# Reshaping a minibinder against an XRE family regulator

The binder covered a patch of helices and loops on an XRE family transcriptional regulator from unclassified Lachnospiraceae, where aromatic and aliphatic side chains lay among charged and polar ones.

Target sequence: MKEKPTNELDELLKNARPKDLDTYLKKNREYMADDKKAFYYYFKDVLDEKNIKLKDVYSFAGISESYGGQIIRMEKHSANRDTIIKLCIAGHFSWDEMNRALKLYGYNELYSKNTRDACIITAVNSRVFDFAKIDDMLTEQGLDRLYKE

Starting binder, 66 residues: NEEQKLAKILFALYNAAYDFLDENGLSTKSEPFKEFEKLYEKYKASGKEEDKQEVIQFLKELAASQ

The two are predicted to dock like this:
Amino acid sequence: MKEKPTNELDELLKNARPKDLDTYLKKNREYMADDKKAFYYYFKDVLDEKNIKLKDVYSFAGISESYGGQIIRMEKHSANRDTIIKLCIAGHFSWDEMNRALKLYGYNELYSKNTRDACIITAVNSRVFDFAKIDDMLTEQGLDRLYKE
Amino acid sequence: NEEQKLAKILFALYNAAYDFLDENGLSTKSEPFKEFEKLYEKYKASGKEEDKQEVIQFLKELAASQ
């Protein structure tokens, strides 16, 4: 997954005219936050780096391969935020990796001042990738479970 | 649902194997993890109790080798 600072893109657009737009989009497609494929490529890149199989991630998150493939490619389905969080946990994503994945899918990052998010952050920072243990943490705080039966 | 029950067990086994790797500074390319994967995939395919116990026994042997 490639990154380019937003301020760098802002500078390119500062002097762009309508006729320059097509060139800007073609040259910067891989940096665009609303590119439907950005999430898929990033998610695959993180799993490849960790040597974790995509089929296993779907299974761990309780999602069929067919549905999982559609939601990570952002095709006919849009997964809710908890589903993306579950996929990331199943893939052993760090807090930073989860935030990037959430942002690419169009969701708010995990925020330390949100109690439910803080529980999830604590779990992944402690390498707790066990949904039962995470849900125990959540229910102890009176919060909705992440992995539903 | 039997599929979800199997997936929960598989994830727990997978996480135990990753904990072993982390504790011992090993990668997923290591021989212990390759052997784990063979037994894990066998259990995943069959869902049989004897295959599950084979994975568990292997993980116990790994933990004991520490």
């Amino acid at each position: 997954m490639k990154e380019k600072p937003t301020n760098e893109l802002d500078e390119l657009l500062k002097n762009a005219r309508p006729k320059d737009l097509d060139t800007y989009l073609k040259k910067n497609r891989e940096y665009m936050a609303d590119d439907k494929k950005a999430f898929y490529y990033y998610f695959k890149d993180v799993l490849d780096e960790k040597n974790i199989k995509l089929k296993d991630v779907y299974s761990f998150a309780g999602i069929s391969e067919s549905y999982g493939g559609q939601i990570i490619r952002m095709e006919k389905h849009s997964a809710n935020r908890d589903t993306i969080i579950k996929l990331c946990i199943a893939g052993h994503f760090s807090w930073d990796e989860m935030n990037r994945a959430l942002k690419l899918y169009g969701y708010n990052e995990l925020y330390s001042k949100n109690t439910r998010d803080a529980c999830i952050i604590t779990a992944v920072n402690s390498r707790v990738f066990d949904f039962a243990k995470i849900d125990d943490m959540l229910t102890e705080q009176g919060l909705d479970r992440l992995y539903k039966e | 649902n039997e599929e979800q029950k199997l997936a929960k067990i598989l994830f727990a086994l997978y996480n135990a194997a990753y904990d072993f790797l982390d504790e011992n500074g090993l990668s997923t390319k290591s021989e212990p993890f390759k052997e784990f994967e063979k037994l894990y995939e066998k259990y995943k395919a069959s869902g049989k109790e004897e295959d599950k116990q084979e994975v568990i026994q292997f993980l116990k042997e790994l933990a004991a080798s520490q």

All structures and effects on binding described here were computed, not measured. Each mutant was built from and compared with the best design so far, called the parent.

## 1. Phe11Asn and Tyr14Phe

In binder helix 1, Phe11 rested against target Phe60, Ala90, Phe129 and Phe131, while Tyr14 also met Phe60. Swapping them for Asn and Phe was predicted to be deleterious. The mutant could not be placed reliably on the target, so neither swap could be singled out.

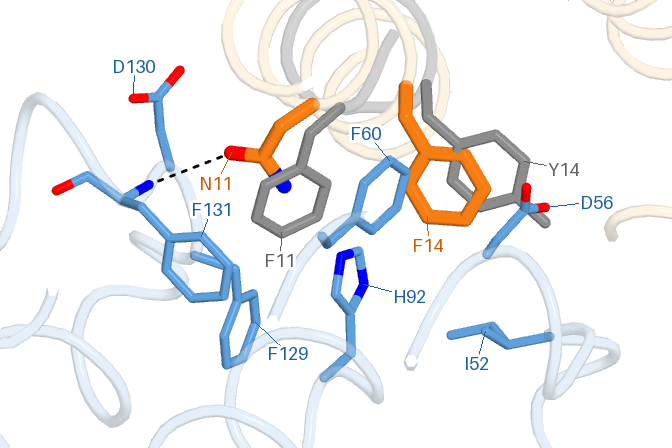
Phe11Asn and Tyr14Phe near target Phe60, His92 and Phe131, with old side chains gray, new ones orange and target residues blue. Only one of the repeated predictions is pictured each time, with dashes for its possible hydrogen bonds; the text goes by what most predictions agree on, which may be fewer bonds.

## 2. Asn15Ser and Phe33Arg

Binder Asn15, in helix 1, hydrogen-bonded to target His92 and the Phe129 backbone; Phe33, in helix 2, had no consistent partner. The Ser and Arg mutant came out far behind in the prediction. Its placement was too uncertain for contacts to explain why.

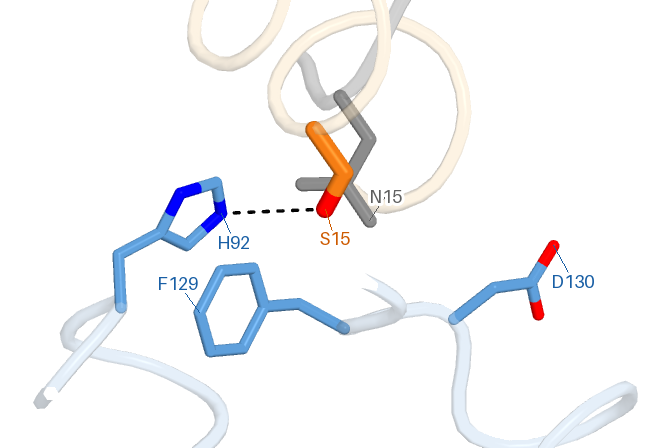
Asn15Ser beside target His92, Phe129 and Asp130.

## 3. Tyr18Met, Asp22His and Glu41Asp

On binder helix 1, Tyr18 lay against target Ile52 and His92, and Asp22 formed a salt bridge with target Arg127. Glu41, on helix 2, sat near the similarly charged target Asp56. The three swaps were predicted to be strongly beneficial and were carried forward.

Met18 retained the His92 contact and hydrogen-bonded through its backbone to Arg127, which now touched His22 and paired with binder Asp19. The shorter Asp41 made no persistent contact. Reduced repulsion and a better fit around Arg127 were both plausible, but inseparable, explanations.

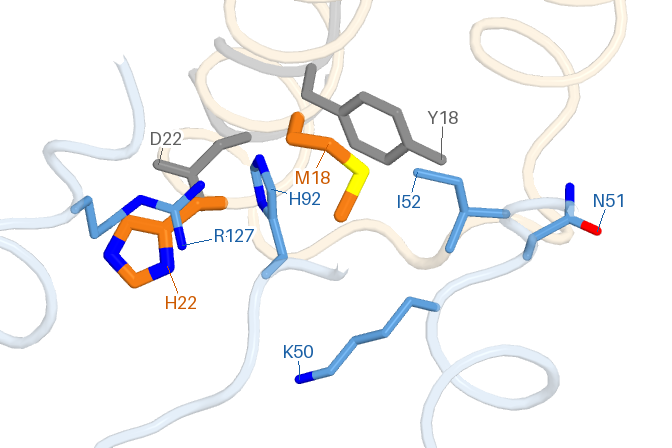
Tyr18Met and Asp22His near target Ile52, His92 and Arg127.

## 4. Lys8Arg and Phe11Asn

Binder Lys8, in helix 1, grazed target Tyr147 and Glu149, while Phe11 filled the largely aromatic pocket around target Phe60. With Arg and Asn there, the mutant fell behind in the prediction. Arg8 made only faint contact. Asn11 hydrogen-bonded to the target Phe131 backbone but covered less of the pocket, a possible cause.

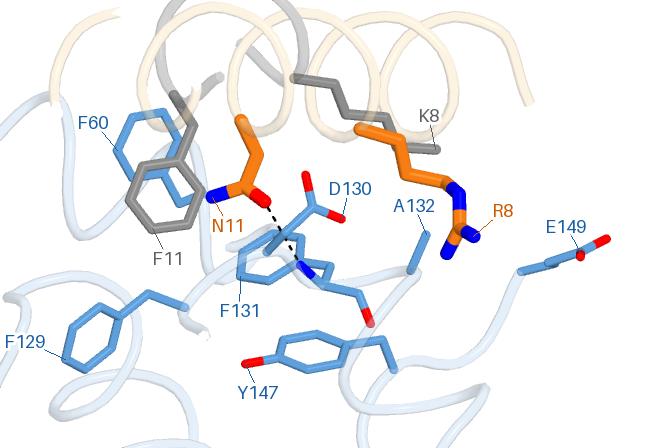
Phe11Asn and Lys8Arg with target Phe60, Phe131 and Tyr147.

## 5. Lys8Arg and Glu37Gln

The swap at binder Lys8, which skimmed target Tyr147 and Glu149, was joined by one at helix 2 Glu37, which hydrogen-bonded to target Asn51. The pair was predicted to be neutral, and the parent stayed. Both new side chains only brushed the target, suggesting that the lost bond mattered little.

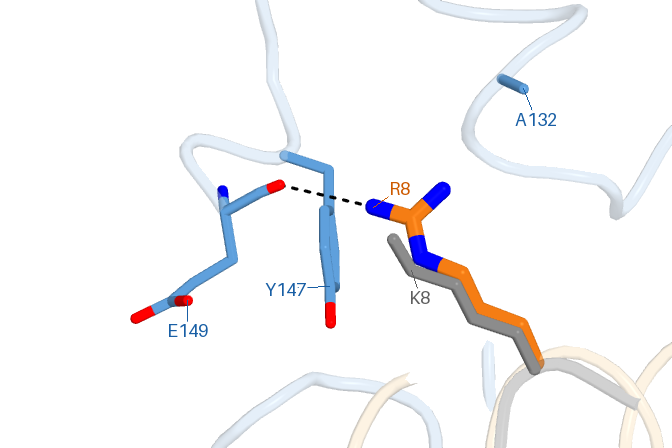
Lys8Arg near target Ala132, Tyr147 and Glu149.

## 6. Tyr14Phe and Asn15Ser

Binder Tyr14 touched target Ile52 and His92 and hydrogen-bonded to the Lys50 backbone; binder Asn15 bonded to His92. The Phe and Ser mutant came out ahead in the prediction and became the parent.

Phe14 settled against target Ile52 and Phe60, nonpolar neighbors suited to a ring without a hydroxyl. Ser15 bonded to target His92 and the Phe129 backbone, and binder Phe11 reached target Ile89, suggesting a closer fit. Each swap had earlier lost with a different companion and parent.

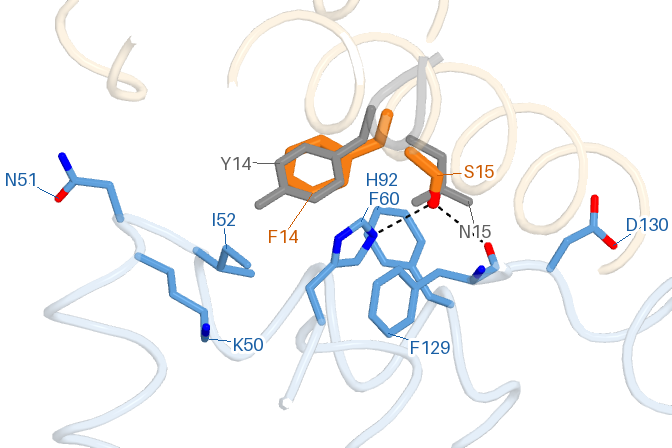
Tyr14Phe and Asn15Ser among target Ile52, Phe60, His92 and Phe129.

## 7. Phe11Asn

Binder Phe11, now surrounded by target Phe60, Ile89, Ala90, His92, Phe129 and Phe131, was swapped alone. This was predicted to be strongly deleterious. Asn11 touched Phe60 and bonded to the Phe129 and Phe131 backbones, while binder Ser15 lost its hydrogen bonds. A small amide apparently could not replace the ring's broad nonpolar contact.

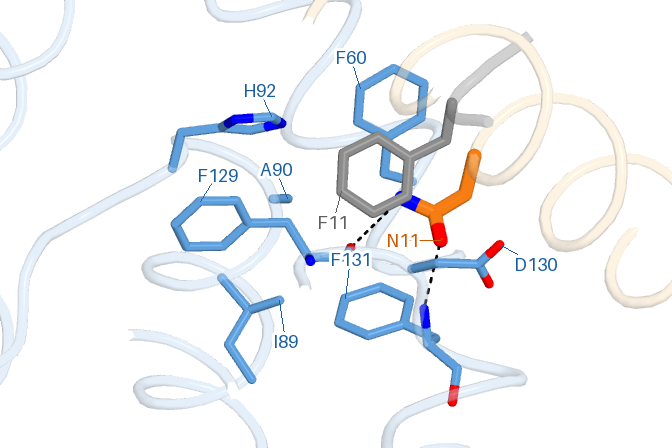
Phe11Asn among target Phe60, Ile89, Phe129 and Phe131.

## 8. Asp19Asn and Thr28Pro

Binder Asp19, in helix 1, formed a salt bridge with target Arg127, and Thr28, in the following loop, hydrogen-bonded to target Asn51. The swaps were predicted to be beneficial together, and both were kept.

Asn19 lay against Arg127 and bonded to its side chain and backbone, as an amide that both donates and accepts hydrogen bonds can. Pro28 rested on target Lys50 and Asn51 and may have stiffened the binder loop. Either could have supplied the gain.

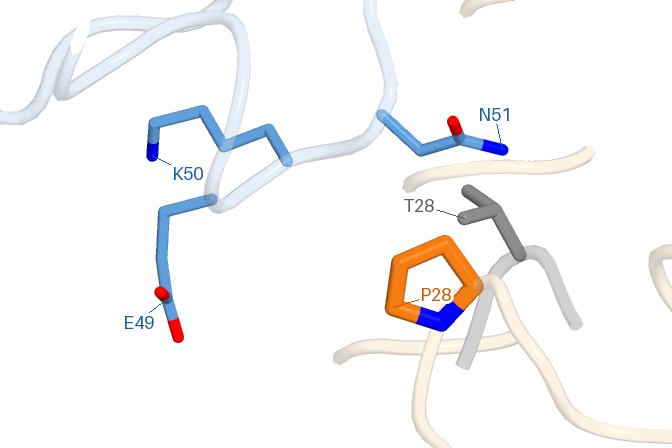
Thr28Pro beside target Glu49, Lys50 and Asn51.

## 9. His22Trp and Tyr40Val

Binder His22 leaned on target Arg127, and Tyr40, in helix 2, just reached target Phe60. The mutant finished level in the prediction and was not kept. Trp22 still met Arg127 and Val40 had no regular contact, suggesting that either ring served at 22 and that Tyr40 contributed little.

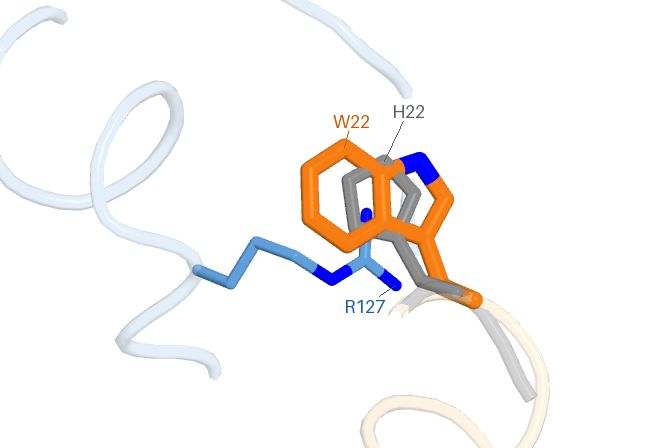
His22Trp beside target Arg127.

## 10. Phe33Arg

Binder Phe33 made only glancing contact with target Asn51. Arg came out ahead in the prediction and joined the parent. It lay along Asn51 and hydrogen-bonded to the target Lys50 and Asn51 backbones, whose carbonyls probably suited its long, hydrogen-donating side chain. The parent now held both swaps from mutant 2, so their effect appeared to depend on the surrounding sequence.

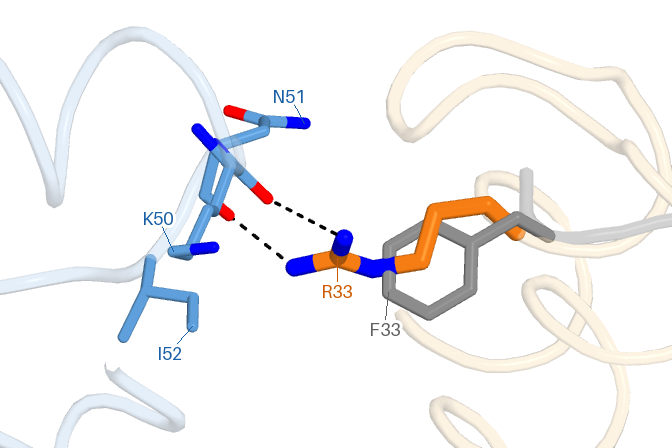
Phe33Arg near target Lys50, Asn51 and Ile52.

## 11. Lys8Arg

In this parent, binder Lys8 formed a salt bridge with target Glu149. Arg alone was predicted to be neutral and was not adopted. It rested on target Tyr147 instead, implying that the salt bridge was replaceable.

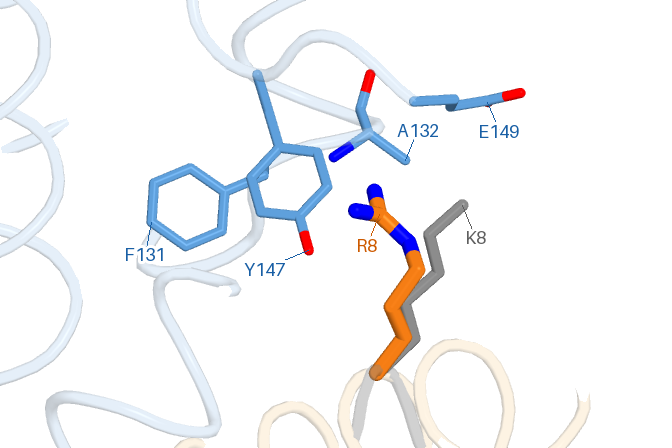
Lys8Arg with target Phe131, Tyr147 and Glu149.

## 12. Lys8Arg and Glu37Gln

This pair recurred with binder Lys8 bridging to target Glu149 and binder Glu37 grazing target Asn51 and Lys53. The prediction showed no clear change, leaving the parent in place. Both replacements touched the target only lightly, consistent with peripheral roles.

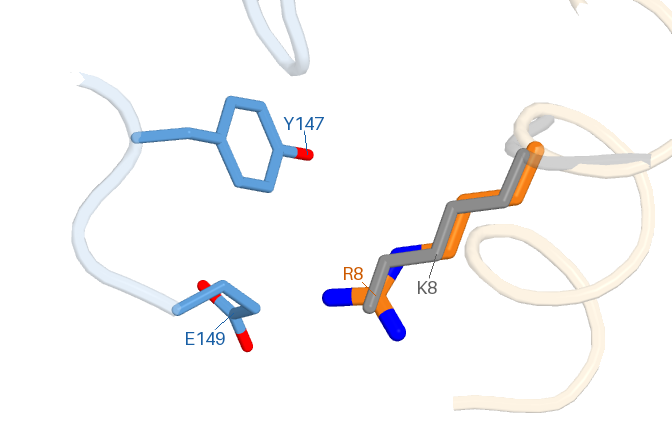
Lys8Arg beside target Tyr147 and Glu149.

## 13. Arg33Ser

Binder Arg33 hydrogen-bonded to the target backbone at Lys50 and Asn51. Shortening it to Ser was predicted to be deleterious. Ser33 made no lasting contact. Taken with the Phe result, this suggested that the position needed both reach and hydrogen-bond donors.

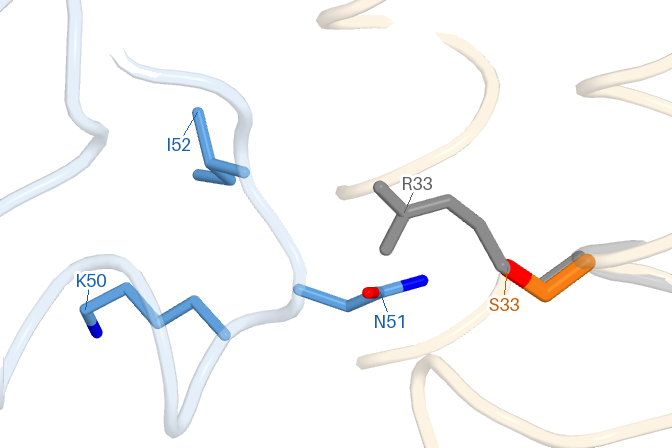
Arg33Ser near target Lys50, Asn51 and Ile52.

## 14. Asn19Ser and Pro28Asp

Binder Asn19 bonded to target Arg127, while binder Pro28 touched target Lys50 and bonded through its backbone to Asn51. Ser and Asp left the mutant far behind in the prediction. Ser19 scarcely reached Arg127, and Asp28 retained only the Lys50 contact. Lost hydrogen bonds at either site, or a looser loop, could have been responsible.

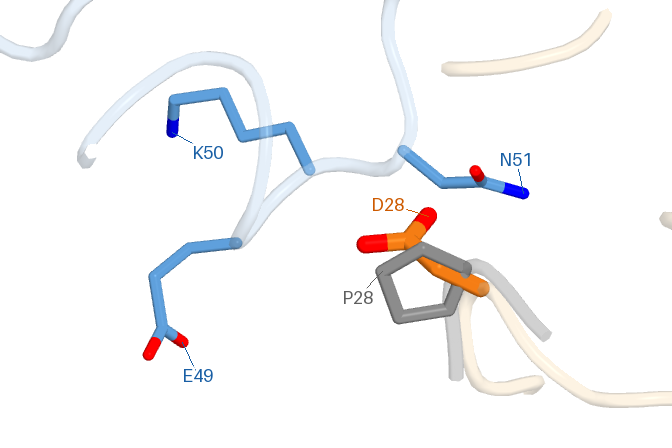
Pro28Asp beside target Glu49, Lys50 and Asn51.

## 15. Gln4Arg and Glu54Ala

Binder Gln4, early in helix 1, brushed target Glu149; Glu54, in helix 3, had no stable target contact. The swaps were predicted to be neutral and were dropped. Arg4 bonded to the Glu149 backbone, but a bond to the target's last, possibly mobile, residue may have been worth little.

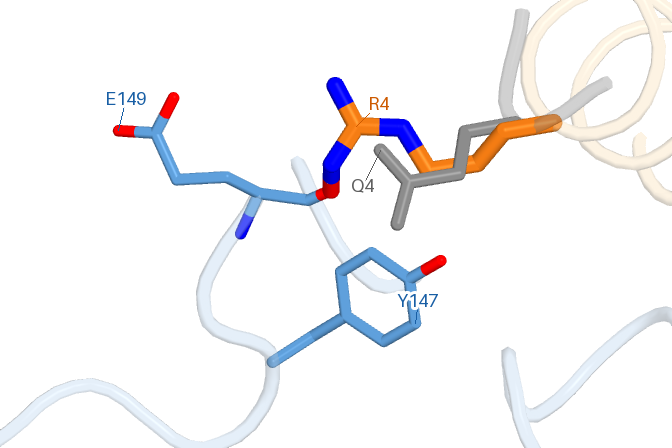
Gln4Arg near target Tyr147 and Glu149.

## 16. Leu10Ala and Glu37Lys

Binder Leu10, in helix 1, lightly touched target Phe60, as binder Glu37 did target Asn51 and Lys53. Ala and Lys together were predicted to be strongly deleterious. Lys37 pressed against the likewise positive Lys53, Ala10 still grazed Phe60, and binder Phe11, Ser15 and Asn19 all lost contacts. Repulsion was a plausible cause, though removing leucine's bulk may also have mattered.

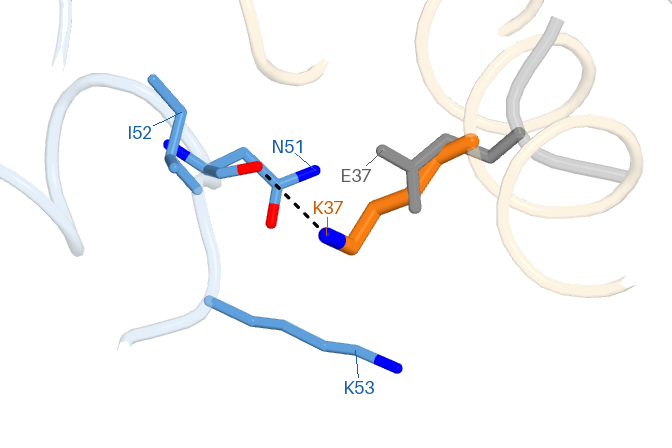
Glu37Lys beside target Asn51, Ile52 and Lys53.

## 17. Phe36Tyr

Binder Phe36, in helix 2, had no consistent target contact. Adding a hydroxyl put the mutant behind in the prediction. Tyr36 also stayed off the target, and the contacts did not explain the loss.

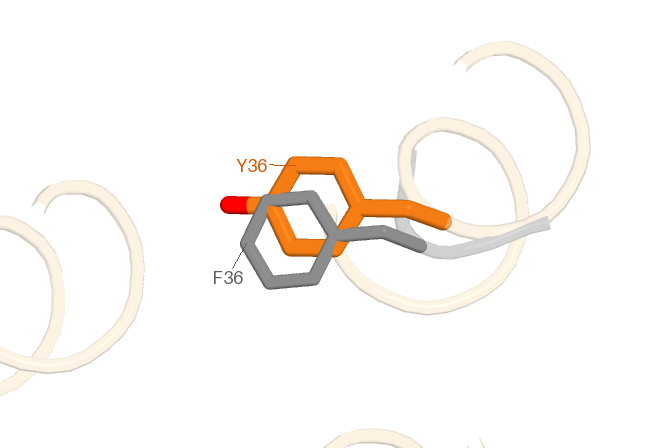
Phe36Tyr, with no target residue close enough to draw.

## 18. Gln4Arg and Lys8Arg

Binder Gln4 skimmed target Glu149, with which binder Lys8 formed a salt bridge. Arg at both sites was predicted to be neutral, so the parent stood. Arg4 bonded to the Glu149 backbone while Arg8 merely grazed target Ala132, again suggesting a tolerant edge.

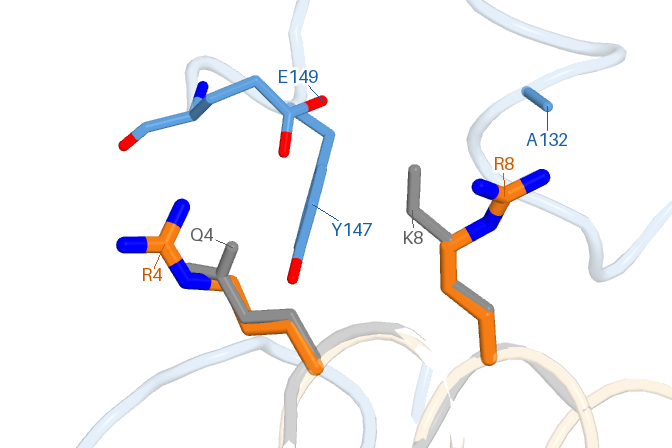
Gln4Arg and Lys8Arg near target Ala132, Tyr147 and Glu149.

## The best design

Mutant 10 was best overall and came out far ahead of the start in the prediction, with a confidently modelled interface. It carried Tyr14Phe, Asn15Ser, Tyr18Met, Asp19Asn, Asp22His, Thr28Pro, Phe33Arg and Glu41Asp.

Final sequence: NEEQKLAKILFALFSAAMNFLHENGLSPKSEPRKEFEKLYDKYKASGKEEDKQEVIQFLKELAASQ

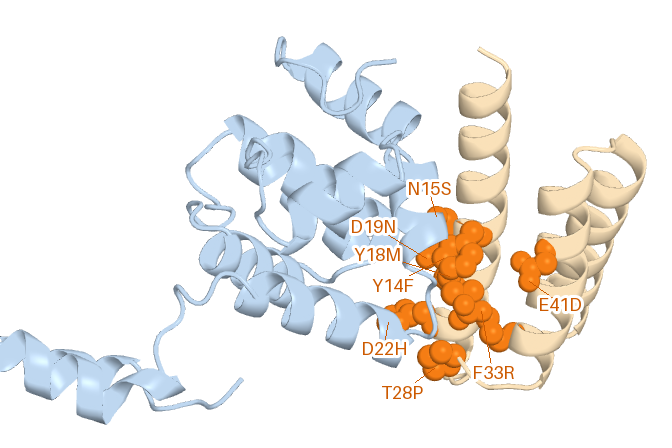
The final complex, with the target pale blue, the binder pale orange and side chains differing from the start as orange spheres.

## What this target wants from a binder

The predictions favored an aromatic center on binder helix 1: Phe11 in the pocket formed by target Phe60, Ile89, Ala90, His92, Phe129 and Phe131, and Phe14 against target Ile52 and Phe60. Further along, binder Ser15 and Met18 engaged target His92, while Asn19 and a ring at 22 met target Arg127. Apart from Phe11, these residues arrived in groups, leaving their individual worth uncertain.

Around target Lys50 and Asn51, the models favored a long hydrogen-bond donor, Arg, at binder position 33, with Pro28 supported only alongside Asn19. Binder Asp41 and Lys44 formed salt bridges with target Lys53 and Asp56, respectively, and binder positions 4 and 8 accepted Arg without gain.

The clearest thing to avoid was a small polar residue such as Asn at binder position 11. The predictions also disfavored Ser33, Tyr36, Ser19 combined with Asp28, and Ala10 combined with a Lys37 facing target Lys53.